Designing a minibinder against a DUF192 domain-containing protein

The surface this binder covers on its target, a DUF192 domain-containing protein, is pieced together from loops, strands and short helical stretches. It mixes aromatic and aliphatic side chains with several lysines, and the 68-residue binder lays two helices across it. Every structure and outcome here comes from computation, and no binding has been measured.

Target sequence: MKKIKIKTDNIEFEAFYFKNIFELSKGLMFYRNGNALFEFKKEGNYKIWTLFMRFPIDLIFLKNMKIINIIKNVKPISLNPCTWKIYSNKEKYNYLLELDSRKKISEKLEIAQILKIKNYE

Starting binder: DYAKLMREMAKIYFRVVDAIIAKFDDNNDDDDDDDDDGDVKALAIIQDFQEKFMKVFFAALLELLRSQ

Predicted starting complex, target first:
């Protein structure tokens, strides 16, 4: 399982890097914490839900690593019907960044910012 | 109960996801060129499955909620 660093002018943080079909289908399910960058081969209006999630996440929709939308504080699906939601973005996207809402990283992110991936050596 | 529902639904979810991936991953034995179009098609099918699965799961949650 690969981790990467993601960087803006203001902030730097770690995330899992999910690219293969299994990783994209599982995501952060069952994790107790973490951030993840999802890479899709094509732009799409992919549908996101929080089934089997254990913590709240912020959804950062990216087109070519440029932030095009942010949805904050998405709760894990539970018996509370307010959590029975499916999310997507109207504009097609090819990256999705899921951030642990409890770390408040998205408070330092803005629409139109470009994120950069910084590999570990 | 809720915990039992979650365990059973997880088993079904990954069983189907694994089957879809295996169908499009064709045999490693006879395919030396792994075409990127296969992954795109597999993801599309998985997204369709996920949407149908979500609807079934929400219906099950609703019935569980009403039985409390």
């Amino acid at each position: 399982m690969k981790k990467i660093k993601i960087k803006t002018d203001n902030i730097e943080f770690e995330a899992f890097y999910f690219k293969n079909i299994f990783e994209l289908s599982k995501g952060l399910m069952f994790y107790r914490n973490g951030n993840a960058l999802f890479e899709f081969k094509k732009e799409g209006n992919y549908k996101i839900w929080t089934l089997f999630m254990r913590f709240p996440i912020d959804l950062i929709f990216l087109k070519n690593m440029k932030i095009i939308n942010i949805i904050k504080n998405v709760k894990p699906i539970s018996l509370n019907p307010c959590t029975w939601k499916i999310y997507s973005n109207k504009e097609k996207y090819n990256y999705l960044l899921e951030l642990d809402s409890r770390k408040k990283i998205s408070e330092k992110l803005e629409i139109a910012q470009i994120l950069k991936i910084k590999n570990y050596e | 109960d809720y915990a039992k529902l979650m365990r059973e639904m997880a088993k079904i979810y990954f069983r189907v996801v694994d089957a879809i991936i295996a169908k499009f991953d064709d045999n490693n034995d006879d395919d030396d060129d792994d075409d990127d179009d296969g992954d795109v098609k597999a993801l599309a099918i998985i997204q369709d499955f996920q949407e149908k699965f979500m609807k079934v799961f929400f219906a099950a949650l609703l019935e569980l909620l009403r039985s409390q």

Each round swaps one or two binder residues and compares the variant with the current lead, which at first is the starting binder.

Round 1. Phe58, on the binder's second helix, rests against target Ile77, Trp84 and Ile86. Is Phe58→Leu a predicted upgrade? Result: Yes, an upgrade, and it becomes the current lead. Leucine keeps only Trp84, but binder Leu43 now reaches target Phe40, and binder Phe53 reaches target Phe52. The smaller side chain may let the helix settle differently, improving the fit elsewhere.

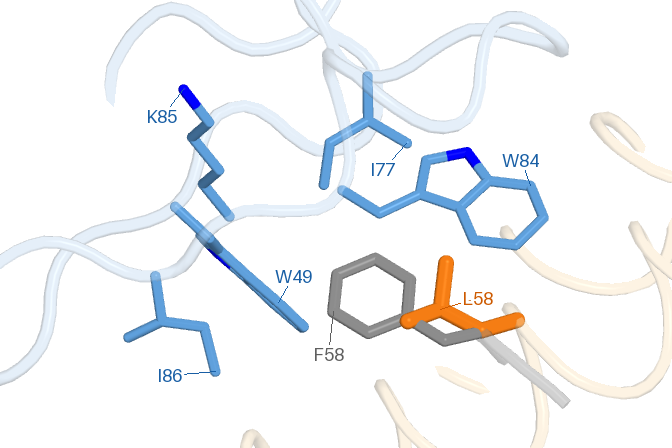
Phe58→Leu near target Ile77, Trp84 and Ile86, with the old side chain gray, the new one orange and target residues blue. Only one of the repeated predictions is pictured each time, with dashes for its possible hydrogen bonds; the text goes by what most predictions agree on, which may be fewer bonds.

Round 2. Asp34, in the loop between the binder's helices, has no lasting contact with the target. In the model, does Asp34→Leu tend to improve or spoil binding? Result: It seems to do neither, and the lead stays. Leucine only grazes target Ile21, and binder Ala10 loses target Phe30. A hydrophobic group this peripheral probably buries too little surface to matter.

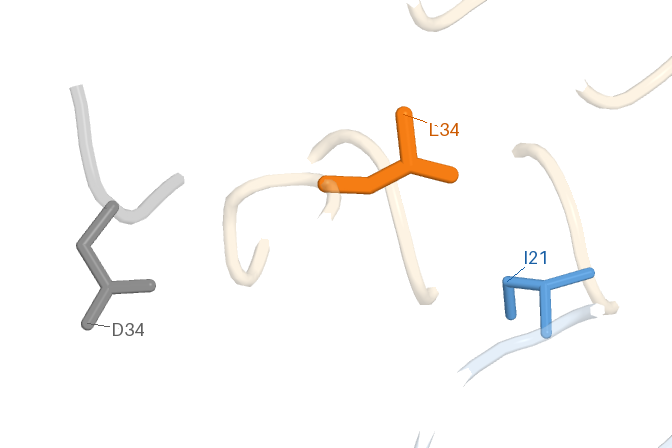
Asp34→Leu beside target Ile21, with the old binder superimposed on the new pose.

Round 3. Asp39, early in the second helix, lies against target Ile21 and forms a salt bridge with target Lys41. Is Asp39→Leu expected to make the binder stickier? Result: No, far less sticky. Leucine touches the same residues but cannot pair with the lysine's charge. Binder Ala42 and Leu43 gain target Ile21, while the first helix loses contacts with target Phe22, Ser25 and Phe30. Leucine apparently offers too little to repay the lost bridge.

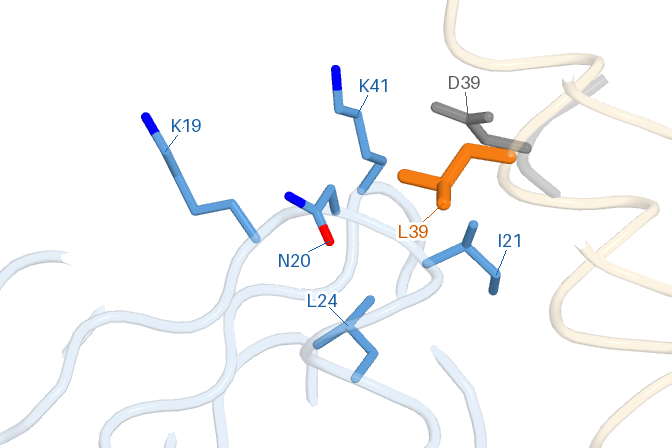
Asp39→Leu among target Asn20, Ile21, Leu24 and Lys41.

Round 4. Tyr13, on the first helix, hydrogen-bonds to the backbone of target Ser25 and nestles against target Met29, Trp49 and Phe52. Does Tyr13→Asn improve the modelled complementarity? Result: No, predicted binding worsens greatly. Asparagine retains only Phe52, and binder Phe14 and Val17 also lose contacts. Although it can form hydrogen bonds, it is probably too short to reach that backbone or fill the ring's space.

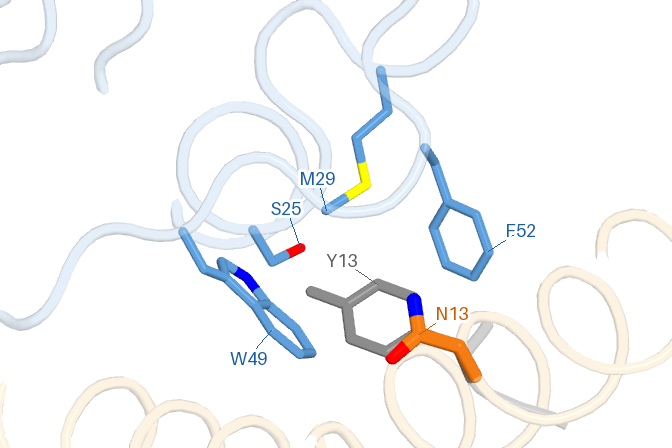
Tyr13→Asn with target Ser25, Met29, Trp49 and Phe52.

Round 5. On the second helix, Phe53 meets target Trp49, Leu51 and Phe52, while Phe57 leans on target Leu51. How is predicted binding affected by Phe53→Ile together with Phe57→His? Result: Negatively. Isoleucine holds only Trp49, and histidine stays on Leu51. Less coverage and more polarity plausibly suit this oily patch poorly, though the cost cannot be divided between the swaps.

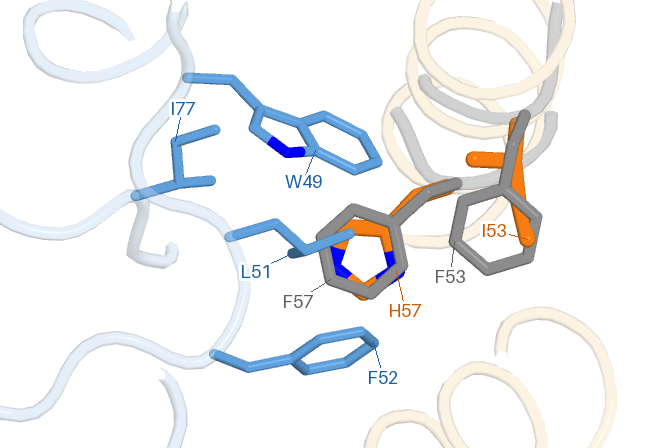
Phe53→Ile and Phe57→His beside target Trp49, Leu51 and Phe52.

Round 6. Glu51, midway along the second helix, lies alongside target Lys47 in a salt bridge. What is the net computed effect of giving the current lead Glu51→Tyr? Result: A net loss in binding. Tyrosine leaves the lysine for target Ile86, and first-helix contacts with target Met29 and Phe30 disappear. The new hydrophobic contact seems worth less than the charge pair.

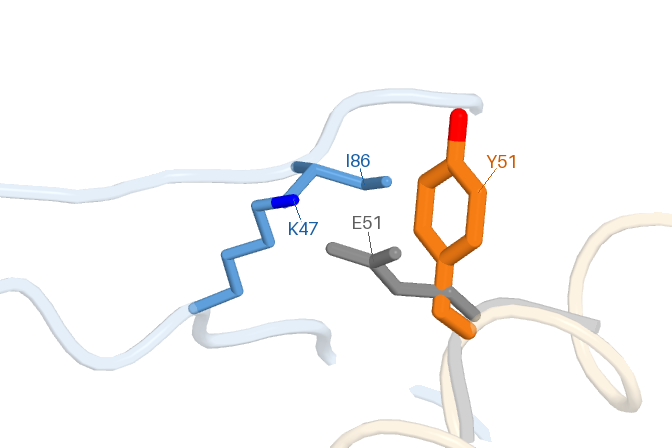
Glu51→Tyr with target Lys47 and Ile86.

Round 7. Phe14, on the first helix, sits among target Phe22, Lys26, Met29 and Phe30, and binder Phe53 covers target Trp49, Leu51 and Phe52. Are Phe14→Leu and Phe53→Glu together a predicted upgrade? Result: No, a severe downgrade. The binder can no longer be placed reliably, so its new contacts are unknown. Shrinking one aromatic side chain and replacing another with a charge could undermine both helices, but neither swap is tested alone.

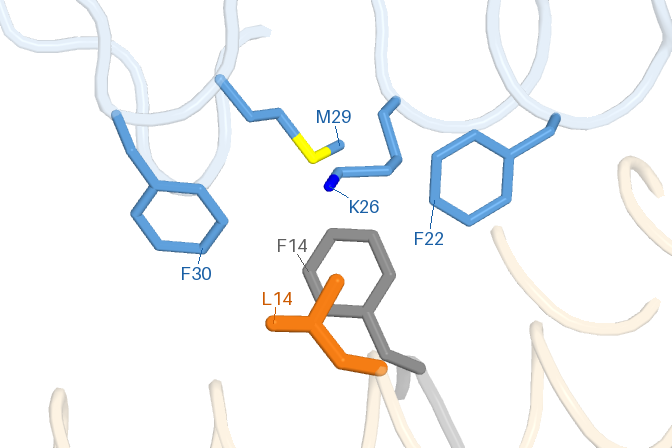
The Phe14→Leu swap near target Phe22, Lys26, Met29 and Phe30.

Round 8. Gln47, on the second helix, lies against target Tyr46 and hydrogen-bonds to the backbone of target Lys47. Does Gln47→Asn tend to help or harm modelled binding? Result: It tends to harm it, badly. Asparagine just brushes Tyr46, the hydrogen bond is gone, and binder Leu43 loses target Phe40. The same amide on a chain one carbon shorter apparently cannot reach its partner.

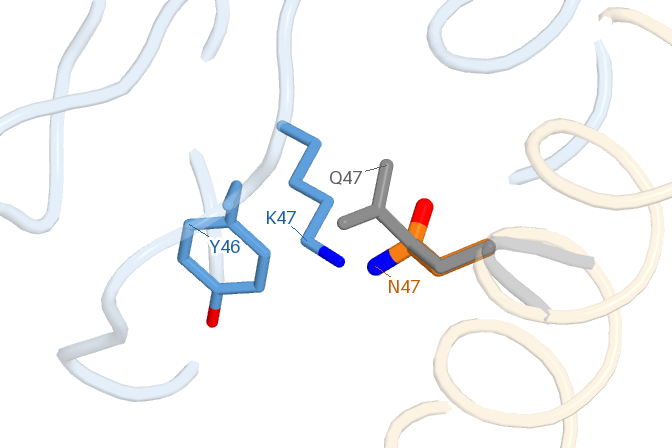
Gln47→Asn beside target Tyr46 and Lys47.

Round 9. Val17, on the first helix, touches target Ser25. Should Val17→Ile make the binder stickier in the model? Result: No, about equally sticky, so valine stays. Isoleucine finds no partner beyond Ser25, and a few contacts elsewhere lapse, including binder Asp36's salt bridge to target Lys41. The extra carbon seems tolerated without being useful.

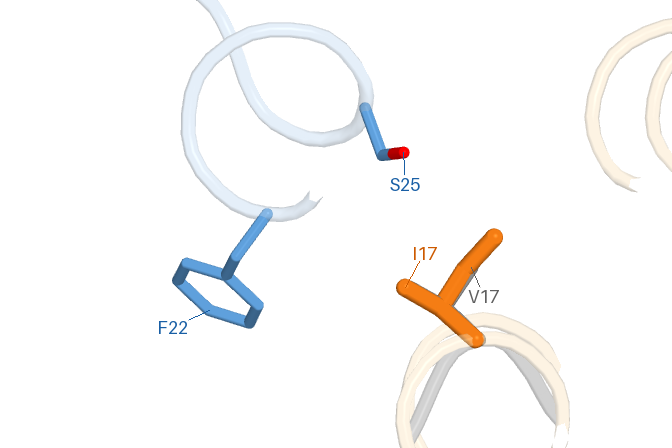
Val17→Ile near target Phe22 and Ser25.

Round 10. Binder Glu51 still pairs with target Lys47. Does Glu51→Lys improve the computed fit at the interface? Result: No, predicted binding worsens. The new lysine makes no stable contact, and the binder loses contacts with target Met29, Phe30 and Phe40. Like charges may repel, but since neutral tyrosine also falls short, the missing salt bridge is the simpler explanation.

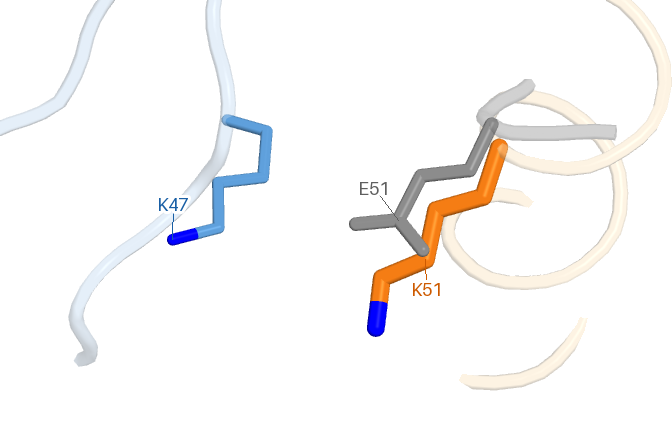
Glu51→Lys opposite target Lys47.

Round 11. Ala10, on the first helix, is tucked against target Phe30 and Phe52. How does modelled binding respond to Ala10→Gln? Result: Very negatively. Glutamine touches both rings, but binder Tyr13, Phe14 and Val17 lose target Trp49, Phe22 and Ser25, respectively, even as Phe14 gains target Phe52. A long polar side chain in this tight spot probably nudges the helix out of place.

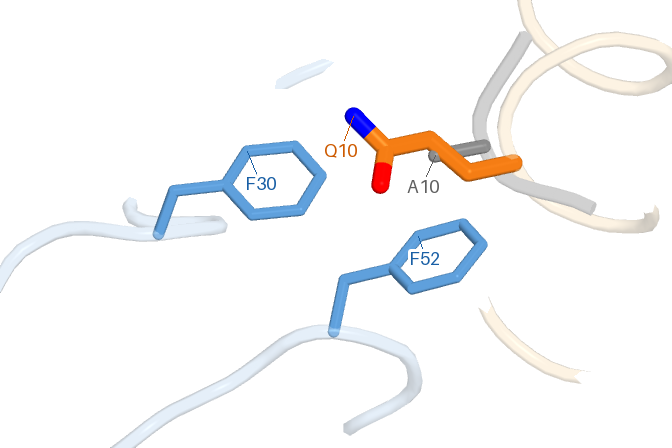
Ala10→Gln with target Phe30 and Phe52.

Round 12. Met6, on the first helix, touches target Phe52, and binder Asp39 contacts target Ile21 and bridges to target Lys41. What is the net predicted effect of Met6→Glu with Asp39→Phe? Result: A net gain in binding, and both swaps join the current lead. Glutamate keeps Phe52 and adds a salt bridge to target Arg54. Phenylalanine gives up the aspartate's bridge but spreads over target Asn20, Ile21, Leu24, Phe40 and Lys41. Binder Tyr2 also gains a hydrogen bond to the backbone of target Ile77. The ring's wider reach may repay the lost charge as leucine could not, though either swap might drive the gain.

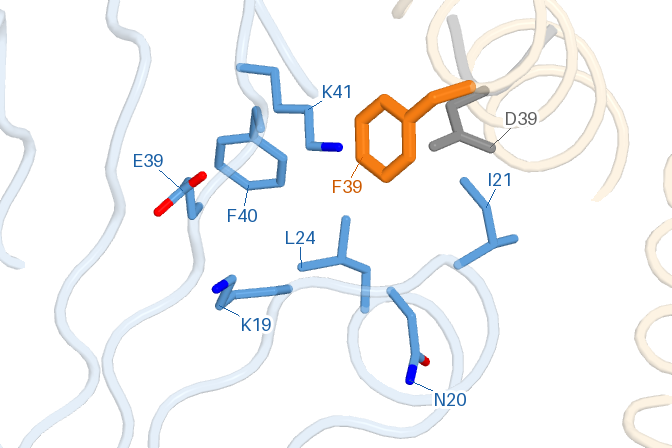
The Asp39→Phe swap among target Asn20, Ile21, Leu24, Phe40 and Lys41.

Round 13. On the first helix, Tyr2 hydrogen-bonds to target Ile77 and touches target Ser78 and Leu79, while Asp18 skims target Phe22. Do Tyr2→Glu and Asp18→Leu amount to a predicted upgrade? Result: No, more of a sidegrade, and neither is kept. Glutamate lets go of the target, while leucine settles onto Phe22. The loss and gain may cancel, or both positions may matter little.

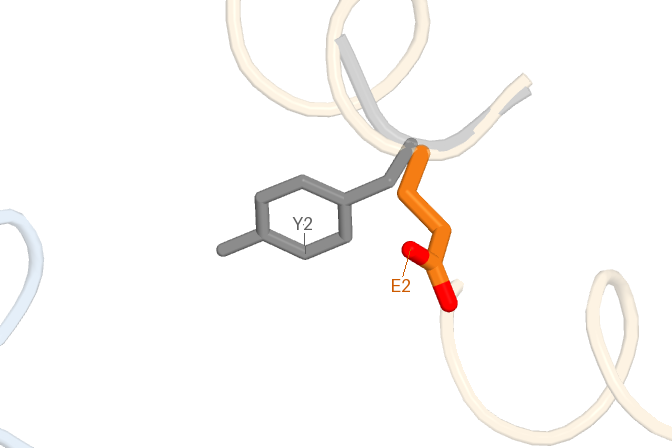
The Tyr2→Glu swap, with the old binder superimposed on the new pose and no target residue close enough to draw.

Round 14. On the second helix, Val40 touches target Lys42, and Ala42 touches target Ile21. Would Val40→Ala with Ala42→Thr tend to improve or spoil computed binding? Result: The pair seems to do neither, so the lead stands. Both positions keep their partners, although binder Phe39 loses target Asn20 and Leu24, and binder Asp36 loses its salt bridge. Modest size changes appear tolerable here.

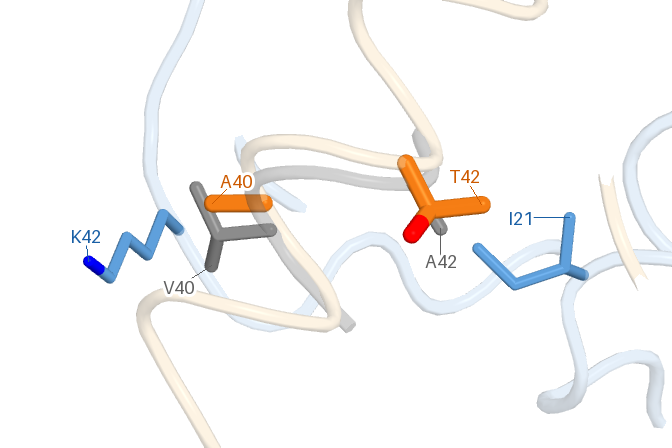
Val40→Ala and Ala42→Thr with target Lys42 and Ile21.

Round 15. Binder Phe39 covers the patch around target Ile21, Leu24 and Phe40, and binder Gln47 touches target Tyr46 and bonds to the backbone of target Lys47. Are Phe39→Asp and Gln47→Asn expected to make the binder stickier? Result: No, less sticky. Aspartate regains the bridge to target Lys41 but covers less, while asparagine again loses the hydrogen bond. Since Gln47→Asn is costly alone, this decline cannot establish that phenylalanine beats aspartate.

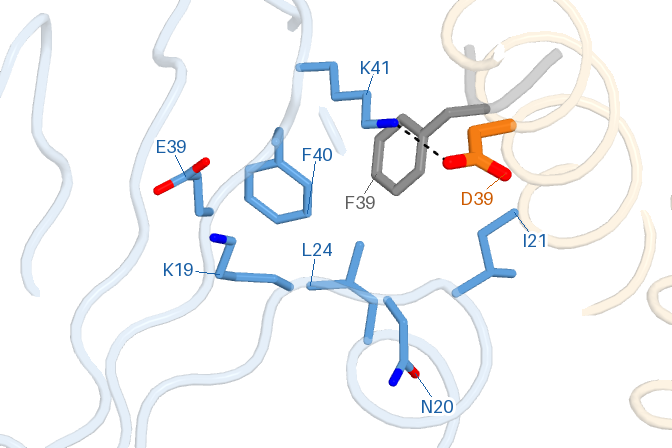
The Phe39→Asp swap near target Ile21, Leu24, Phe40 and Lys41.

Round 16. Binder Asp18 lightly touches target Phe22, and binder Ala42 sits against target Ile21. Do Asp18→Phe and Ala42→Leu improve the modelled complementarity? Result: No, predicted binding is essentially unchanged, and neither is adopted. Phenylalanine now rests on Phe22 and leucine on Ile21, with nothing shifting elsewhere. These may be edge positions, where extra hydrophobic bulk stays largely exposed.

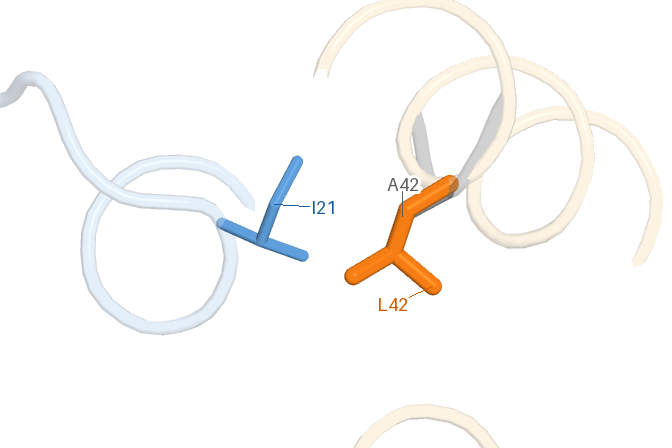
The Ala42→Leu swap beside target Ile21.

Round 17. Asn27, late in the first helix, makes no regular target contact, while binder Leu58 touches target Trp84. How is computed binding affected by Asn27→Asp plus Leu58→Phe? Result: It isn't, really, and the lead is retained. Aspartate stays clear of the target, and phenylalanine adds target Ile77. Leucine's advantage in round 1 may depend on the surrounding sequence or be masked by the second swap; the contacts do not say which.

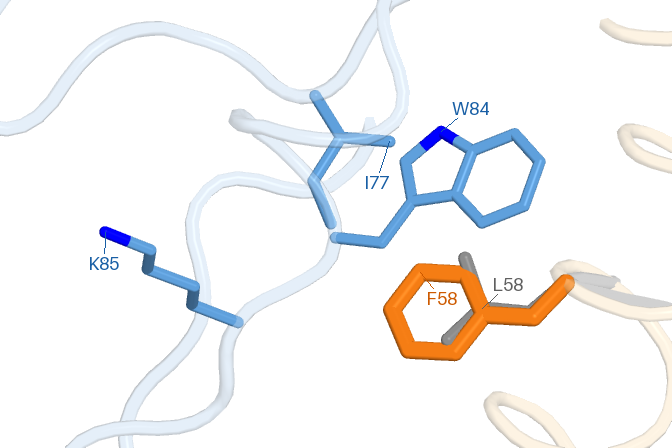
The Leu58→Phe swap near target Ile77, Trp84 and Lys85.

Round 18. Leu62, near the end of the second helix, lies against target Trp84. What is the net predicted effect of Leu62→Lys? Result: No net effect to speak of, so leucine remains. Lysine keeps the contact, probably by laying its hydrocarbon stem along the ring while its charge stays in water.

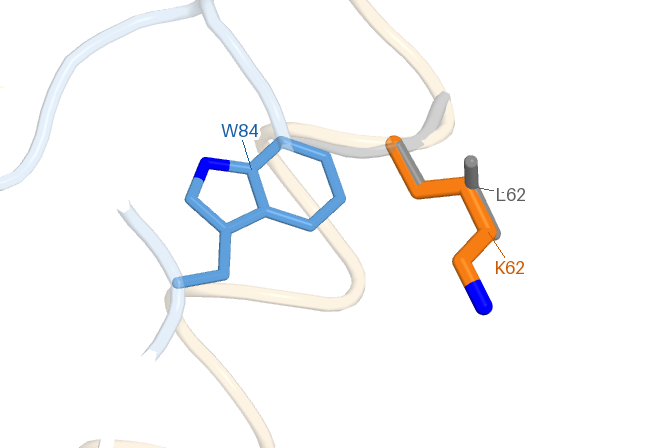
Leu62→Lys beside target Trp84.

The best design overall is the lead from round 12, carrying Met6→Glu, Asp39→Phe and Phe58→Leu. It is predicted to bind far better than the starting binder, with a confidently modelled interface.

Final binder: DYAKLEREMAKIYFRVVDAIIAKFDDNNDDDDDDDDDGFVKALAIIQDFQEKFMKVFLAALLELLRSQ

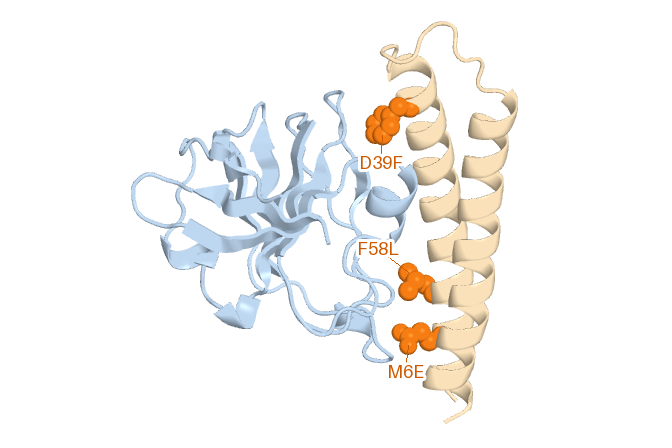
The whole final complex, with the target pale blue, the binder pale orange and the side chains that differ from the start as orange spheres.

The predictions favor a hydrophobic interface secured by well-placed polar groups. On the binder's first helix, they favor a small residue at position 10, against target Phe52, and tyrosine at 13, whose length reaches the backbone of target Ser25. On the second, they favor glutamine at 47 for its backbone hydrogen bond and an acid at 51 opposite target Lys47. Phenylalanines at 14, 53 and 57 look worth keeping for the target's oily patches, although they are only changed in pairs.

Glutamate at binder position 6, facing target Arg54, is favored jointly with phenylalanine at 39, beside target Ile21 and Phe40. Leucine at 58 suits target Trp84, though its edge over phenylalanine is not consistent. Binder positions 17, 18, 34, 40, 42 and 62 appear forgiving, and added hydrophobic bulk at 17, 18, 34 or 42 brings no predicted gain. The changes to avoid are shortening binder Tyr13 or Gln47, crowding position 10, removing the acid at 51, and trading the charge at 39 for a leucine that covers little more surface.